Swaps in a minibinder against a Puccinia striiformis DUF4219 protein

The starting design was an 87-residue minibinder with three helices, modelled against a DUF4219 domain-containing protein from Puccinia striiformis. Every structure and effect reported here comes from a computed prediction of the complex, not from measurement.

Target, possibly one domain of the full protein: MADYEAQTGKTNIPLLMETNFLQWSLRMLAYLRHLALSKYVLEPPLLGLAGAAAAAVATKHAEVVHILMNHIHETVFKTVVTPDIAEDPHAIWESIQSRFASASVNNKGRVWLRFM

Starting binder: DDDDDDDSYTYFLYFFRFFIKALKRAAKKSADDPDDRAKALKIIYKKFKKFLKKNKDKFNSRYLEFFKFFAKKLKKLIDALDDELDD

Co-folded model of the target and the binder:
Amino acid sequence: MADYEAQTGKTNIPLLMETNFLQWSLRMLAYLRHLALSKYVLEPPLLGLAGAAAAAVATKHAEVVHILMNHIHETVFKTVVTPDIAEDPHAIWESIQSRFASASVNNKGRVWLRFM
Amino acid sequence: DDDDDDDSYTYFLYFFRFFIKALKRAAKKSADDPDDRAKALKIIYKKFKKFLKKNKDKFNSRYLEFFKFFAKKLKKLIDALDDELDD
């Protein structure tokens, strides 16, 4: 059922599957940089925020999580996203990197990520 | 064995889109008035729980756990805002 382009309608980012991690990662980061949202996956969340600041950051986090989830195939989603990290785009991003670094020939996947 | 079908995941993503839109609306209200922000989040929380209760048969147990967790996090944010608004 998943139709990668039909689900988003506006990106050339495929749904994340076992076979396309490197392409997905490069295109997703480029997309997030274009939107000025890449820091929410590359940097850990700020701690200790309260009130209005916490609400504003939560909105940005939720927006980035929504982007990520719309580009993750269901079969992969089960292996990388758990409820306790679902509000944290950095944790989701790290889970994805860890899953595919563990499941693939590690040298290919880890080298290009370090140049970012 | 609880292999997700396309409908369950699709409903999950659709609901999450609705939740994001509601959070964006609440963030706009919080810029105007902190009391309105708390009221908006309480409305979102009530709608979220009502939607989940009405549609729980459309989700497998894995996605129901996500919704329970989101409800818990939203309630924590509301409680923190209510503490800030106490006299």

The binder's first helix lay along the target from T59 to F77. Binder Y9 hydrogen-bonded to the backbone of target M69 and I72, binder F12, L13 and F16 gathered around target M69, and binder K24 formed a salt bridge with target E63. On the third helix, binder F66 covered target F77 and the V81 to A86 loop, while binder L77 and L81 reached target A54 and G51. The second helix contributed R37, beside target A55. Each mutant was made from and compared with the best design so far, called the reference, which began as this design.

1. The first mutant changed L to F at position 13, I to Q at 20 and R to D at 62, and was predicted to bind worse. Binder L13 had rested on target M69, binder I20 on target A62 and H66, and binder R62 on target K78. The mutant could not be placed reliably, so its new contacts were unknown. A polar glutamine may have suited the small nonpolar patch at target A62 poorly.

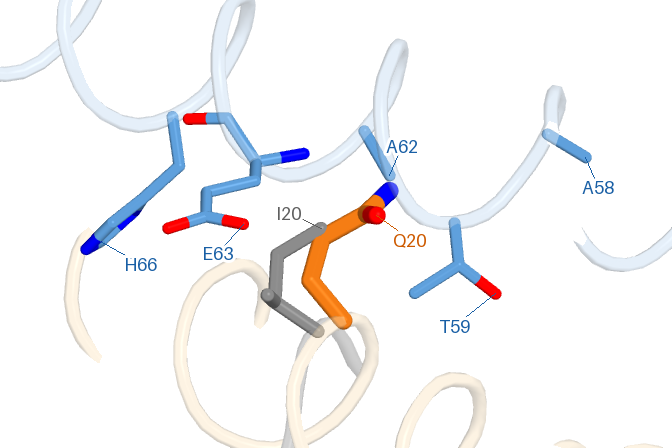
I to Q at binder position 20, overlaid on the earlier pose near target A62, E63 and H66, with the old side chain gray, the new one orange and target residues blue. Dashes in these pictures mark polar contacts in a single prediction; the discussion ignores those that don't recur across predictions.

2. With Y to I at position 9, F to R at 69 and F to K at 70, predicted affinity fell. The three binder rings had met target E74 and F77, P83 and D84, and A86, respectively. No dependable pose emerged. Isoleucine has no side-chain donor for the hydrogen bonds the tyrosine had made, and two new charges may have been awkward against the target's proline and alanine.

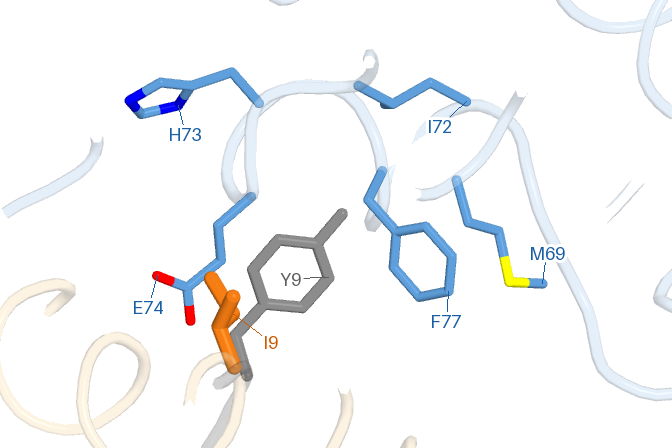
Y to I at binder position 9, overlaid on the earlier pose beside target M69, I72, E74 and F77.

3. Swapping R to K at position 17 and K to I at 24 weakened the modelled interaction. Binder R17 had leaned on target H66, and binder K24 had paired with target E63. The mutant's placement was uncertain, but isoleucine cannot form that salt bridge, which offered a plausible cause.

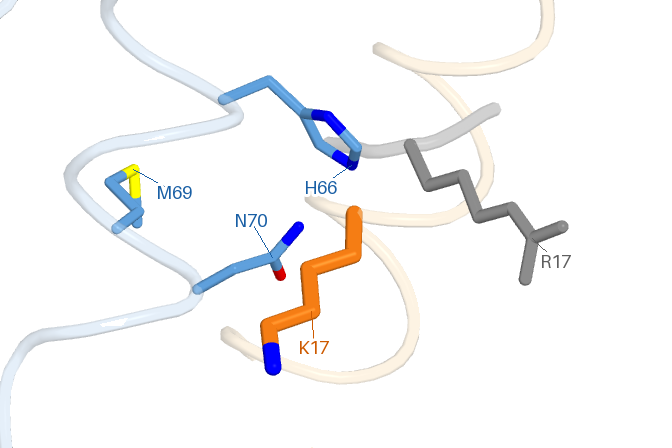
R to K at binder position 17, with target H66, M69 and N70.

4. This mutant carried F to M at position 70 and L to A at 77, and was predicted to bind more weakly. Binder F70 had covered target A86, and binder L77 target A54. Alanines offer little surface, so trimming both partners may have left gaps, although no trustworthy pose was available to confirm it.

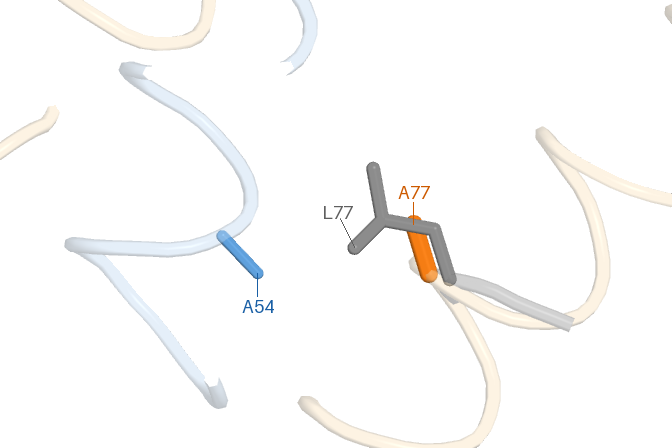
L to A at binder position 77, overlaid on the earlier pose next to target A54.

5. F to L at position 69, L to V at 81 and E to D at 84 lowered predicted affinity. Binder F69 had lain against target P83 and D84, while binder L81 touched target G51 and binder E84 only grazed it. Each swap kept the chemistry but shortened the reach. The mutant had no settled position, leaving the cause open.

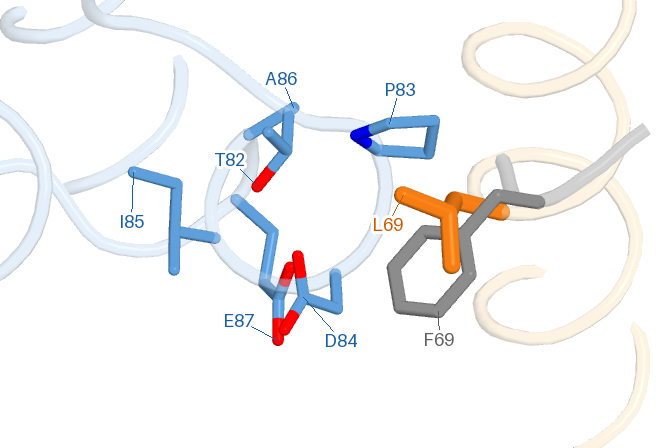
F to L at binder position 69, overlaid on the earlier pose along target T82 to E87.

6. Three tyrosines came in together, R to Y at position 17, R to Y at 62 and L to Y at 81, and the mutant was predicted to bind worse. The old side chains had met target H66, K78 and G51, respectively. Any of the rings might have fitted badly, and without a reliable pose they could not be told apart.

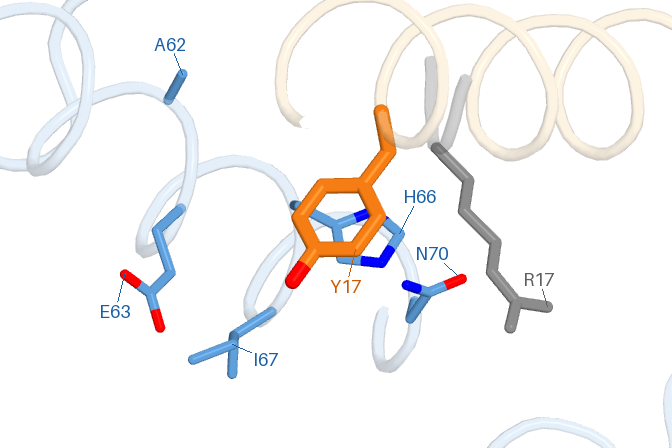
R to Y at binder position 17, overlaid on the earlier pose near target E63, H66 and N70.

7. After D to E at position 4 and D to S at 6, the modelled interaction got weaker. Binder D4 had no lasting contact, and binder D6 sat near the like charge of target E74. Removing that repulsion might have been expected to help, yet the mutant's pose was uncertain. The contacts did not explain this result, and the starting design remained the reference.

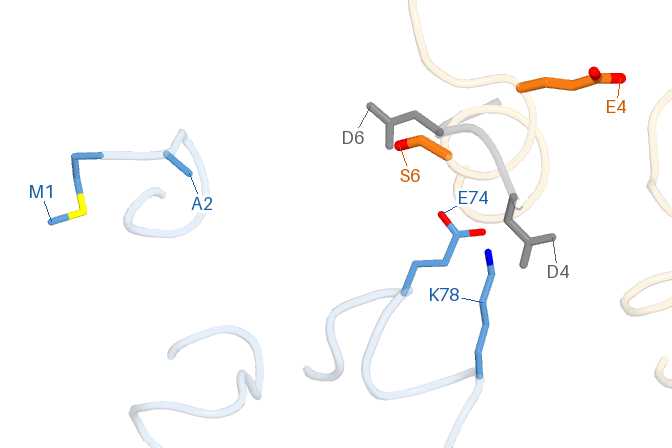
D to S at binder position 6 and D to E at 4, with target M1, A2, E74 and K78.

8. The mutant with F to H at position 16, R to Y at 62 and F to A at 69 was predicted to bind better, and became the reference. Binder H16 gave up the phenylalanine's contact with target M69 but hydrogen-bonded to target H66. Binder Y62 kept target K78, added F77 and hydrogen-bonded to the backbone of target V81. Binder A69 still touched target P83, now joined by binder E65, while the salt bridge from binder K73 to target E87 was lost. Rings able to both pack and hydrogen-bond seemed to suit this partly polar surface. Y62 had also appeared in mutant 6, so any benefit depended on the accompanying swaps.

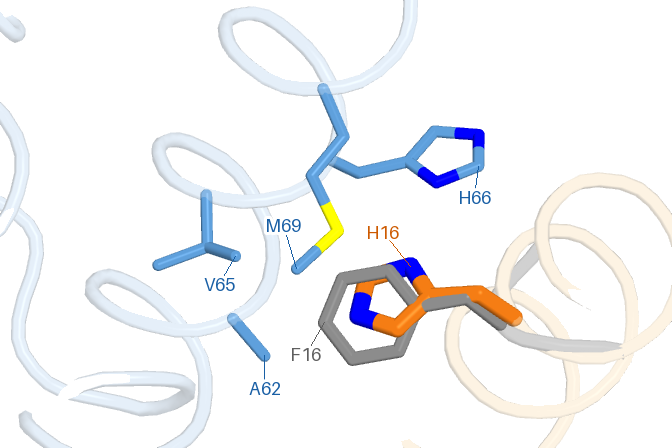
F to H at binder position 16, with target A62, V65, H66 and M69.

9. L to P at position 23, R to N at 37 and E to K at 84 made predicted affinity fall sharply. Binder L23 and R37 had only brushed the target, whereas binder E84 had hydrogen-bonded to the backbone of target A52. No credible pose remained. Proline may have disrupted the first helix, and lysine could not accept a hydrogen bond as glutamate can.

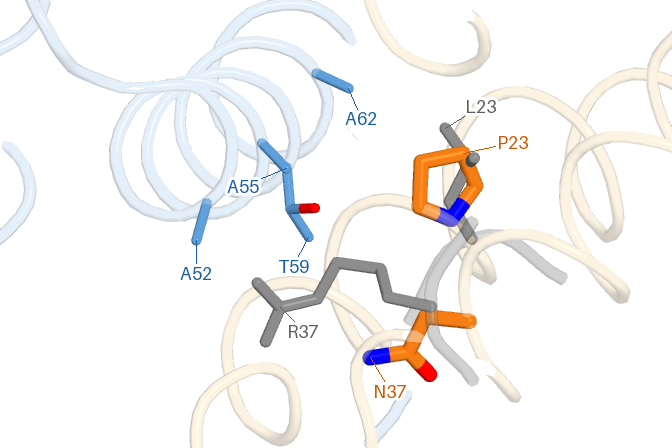
R to N at binder position 37 and L to P at 23, overlaid on the earlier pose near target A52, A55, T59 and A62.

10. With K to I at position 28, A to Y at 69 and L to T at 81, predicted affinity was essentially unchanged, and the reference stood. Binder position 28 stayed clear of the target. Binder Y69 added packing and a backbone hydrogen bond at target D84, and binder H16 reached target E87, but binder T81 lost the leucine's hold on target G51 and A52. Gains and losses may have cancelled.

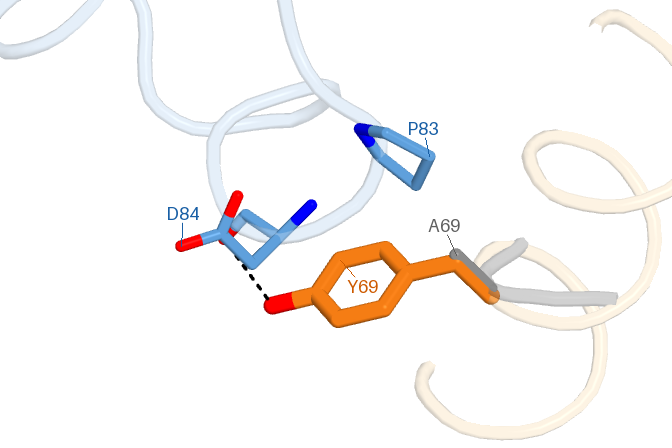
A to Y at binder position 69, with target P83 and D84.

11. Changing Y to M at position 63, F to H at 66 and L to M at 81 gave a mutant predicted to bind far more weakly. Binder Y63 had hydrogen-bonded to target E74 and lain against F77 and K78. Binder F66 had filled the largely nonpolar patch around target F77, V81, P83 and A86, and binder L81 had met target G51 and A52. The new pose was unreliable, but a polar histidine in that patch and the missing tyrosine hydroxyl were both plausible costs.

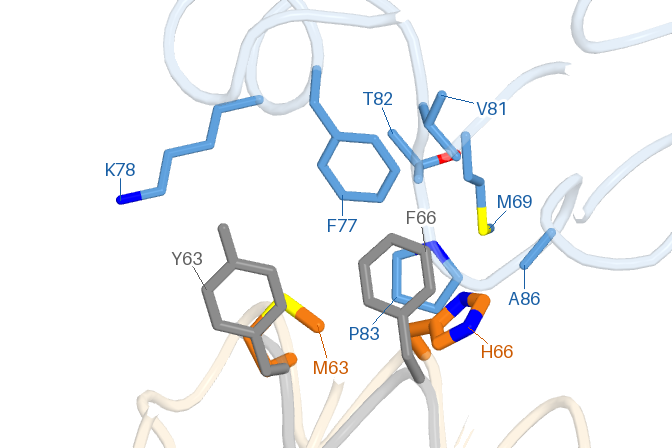
F to H at binder position 66 and Y to M at 63, overlaid on the earlier pose by target F77, K78, V81, P83 and A86.

12. The modelled interaction weakened with L to I at position 13, L to V at 23 and A to V at 69. Binder I13 merely skimmed target M69, where leucine had sat firmly. Binder V23 remained marginal, and binder V69 kept target P83. Hydrogen bonds from binder Y9 to the target M69 backbone and from binder Y63 to target E74 disappeared. Side chains that branch close to the backbone may have fitted these helical sites less well.

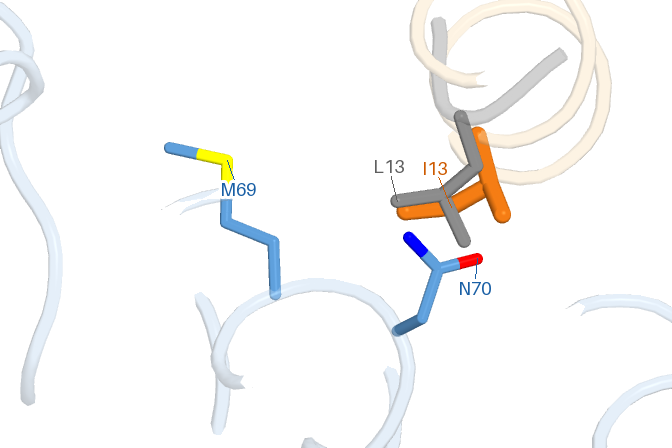
L to I at binder position 13, with target M69 and N70.

13. D to S at position 1 and L to T at 77 raised predicted affinity, and both were carried forward. Binder position 1 had no stable contact either way. Binder T77 kept target A55 but released A54, and binder E84 settled against target G51. The shorter side chain may have let the helix end approach more closely. However, binder H16 and Y63 lost hydrogen bonds and binder A69 left target P83, so the contacts explained the gain poorly.

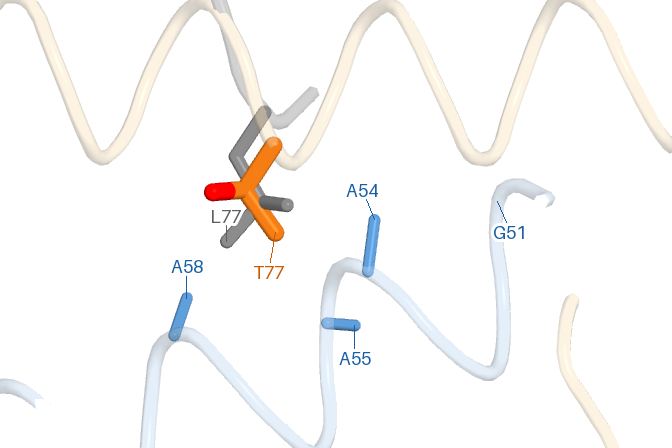
L to T at binder position 77, with target G51, A54, A55 and A58.

14. This mutant combined Y to A at position 62, L to F at 81 and E to L at 84, and was predicted to bind much worse. Binder Y62 had spanned target F77, K78 and P83 and bonded to the V81 backbone. Binder L81 had touched target G51 and A55, and binder E84 had bonded to the backbone of target G51 and A52. No convincing pose was found. Neither alanine nor leucine could supply those hydrogen bonds, so anchors at both ends of the third helix were probably lost.

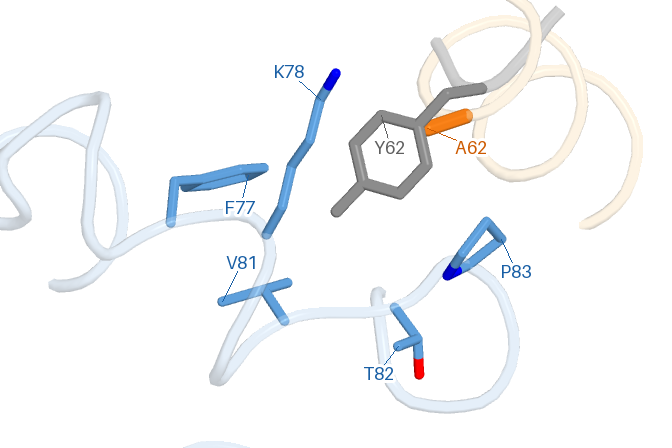
Y to A at binder position 62, overlaid on the earlier pose beside target F77, K78, V81 and P83.

15. Predicted affinity dropped with S to A at position 1, K to M at 24 and E to D at 65. Binder A1 stayed off the target, and binder D65 kept target P83. Binder M24 touched target E63 but could not form the salt bridge, echoing mutant 3. Binder K73 gained target A58, but binder H16 left target V65, binder F70 left target A86, and binder E84 lost its bond to target G51. The missing charge was therefore one likely cause among several.

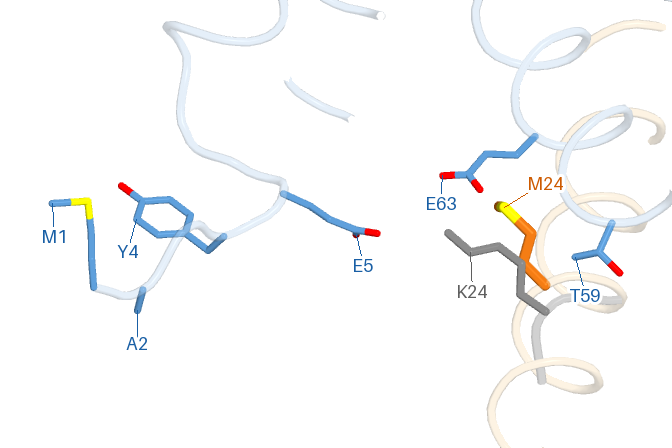
K to M at binder position 24, with target residues including T59 and E63.

16. D to Y at position 6, L to F at 23 and E to Y at 84 made the modelled interaction much weaker. Packing actually grew in places, with binder Y6 on target E74 and binder F23 on target A58, T59 and A62. Binder Y84 still touched target G51 but lacked glutamate's hydrogen bonds to the G51 and A52 backbone, and binder F70 left target A86. The added bulk apparently could not make up for these losses.

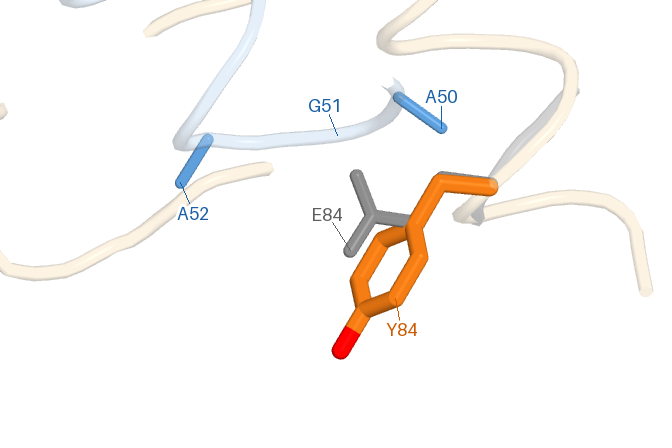
E to Y at binder position 84, with target A50, G51 and A52.

17. With D to N at position 6, N to D at 60 and F to M at 66, the mutant was predicted to bind more tightly and became the reference. Binder N6 removed the like charge near target E74 and made a backbone hydrogen bond with it. Binder D60 turned a glancing contact with target K78 into a salt bridge. Binder M66 kept most of the nonpolar patch, trading target T82 for M69, and binder H16 regained its bond to target H66. Better charge matching probably contributed, although mutant 7 showed that removing D6 was no guarantee.

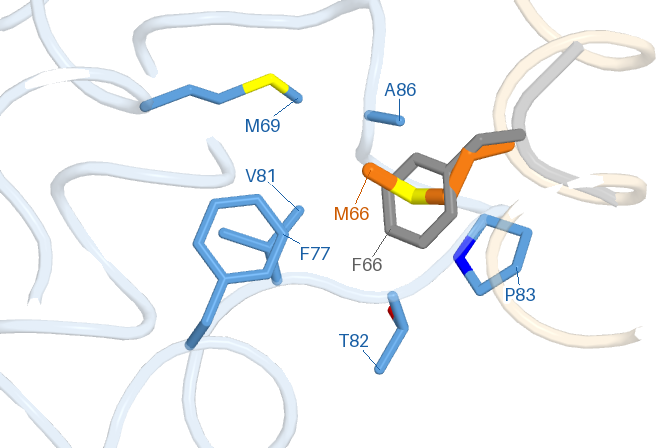
F to M at binder position 66, with target M69, F77, V81, P83 and A86.

18. Y to K at position 9, I to V at 20 and A to V at 27 strengthened the modelled interaction, and all were kept. Binder K9 preserved the hydrogen bond to the target I72 backbone and the contacts with E74 and F77, while bringing a positive charge near that glutamate. Binder V20 added target E63 to A62 and H66, and binder V27 reached target A56, where alanine had made no steady contact. Binder F12 and Y63 left target F77, but binder L13 gained target N70 and binder K24 gained target T59, suggesting that the first helix had reseated.

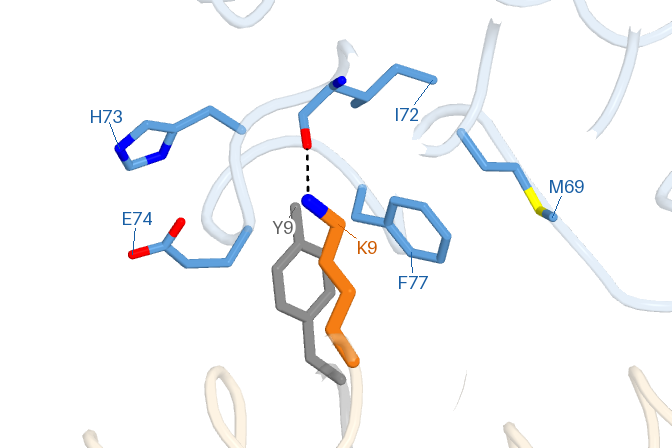
Y to K at binder position 9, with target M69, I72, H73, E74 and F77.

The best design overall was mutant 18, which accumulated the swaps of mutants 8, 13, 17 and 18. It had a confidently modelled interface and was predicted to bind far better than the starting design.

Final binder: SDDDDNDSKTYFLYFHRFFVKALKRAVKKSADDPDDRAKALKIIYKKFKKFLKKNKDKFDSYYLEMFKAFAKKLKKTIDALDDELDD

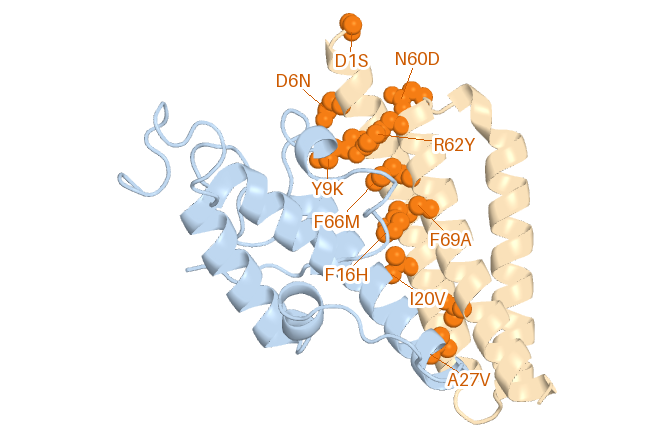
The final complex, with the target pale blue, the binder pale orange and side chains that differ from the start as orange spheres.

No swap was tested alone, so what this target wants must be inferred from combinations. Along the binder's first helix, the predictions favored a neutral N6 and a long hydrogen-bond donor at 9 near target E74 and I72, leucine at 13 against target M69, and histidine at 16 against target H66. They also favored compact valines at 20 and 27, with K24 opposite target E63. Further along the binder, they favored D60 opposite target K78, tyrosine at 62 reaching the target V81 backbone, and a nonpolar residue at 66 over target V81, P83 and A86. Binder Y63 and F70 stayed in every reference, T77 and L81 lay against target A55 and G51, and E84 bonded to the backbone at target G51. Binder position 69 tolerated alanine or tyrosine.

The predictions argued against replacing binder E84, removing the charge at 24, or substituting the leucine at 13. Proline at 23, alanine at 62 and histidine at 66 each appeared in a mutant predicted to bind far worse. Overall, matched charges and hydrogen bonds to the target's backbone were favored over extra bulk.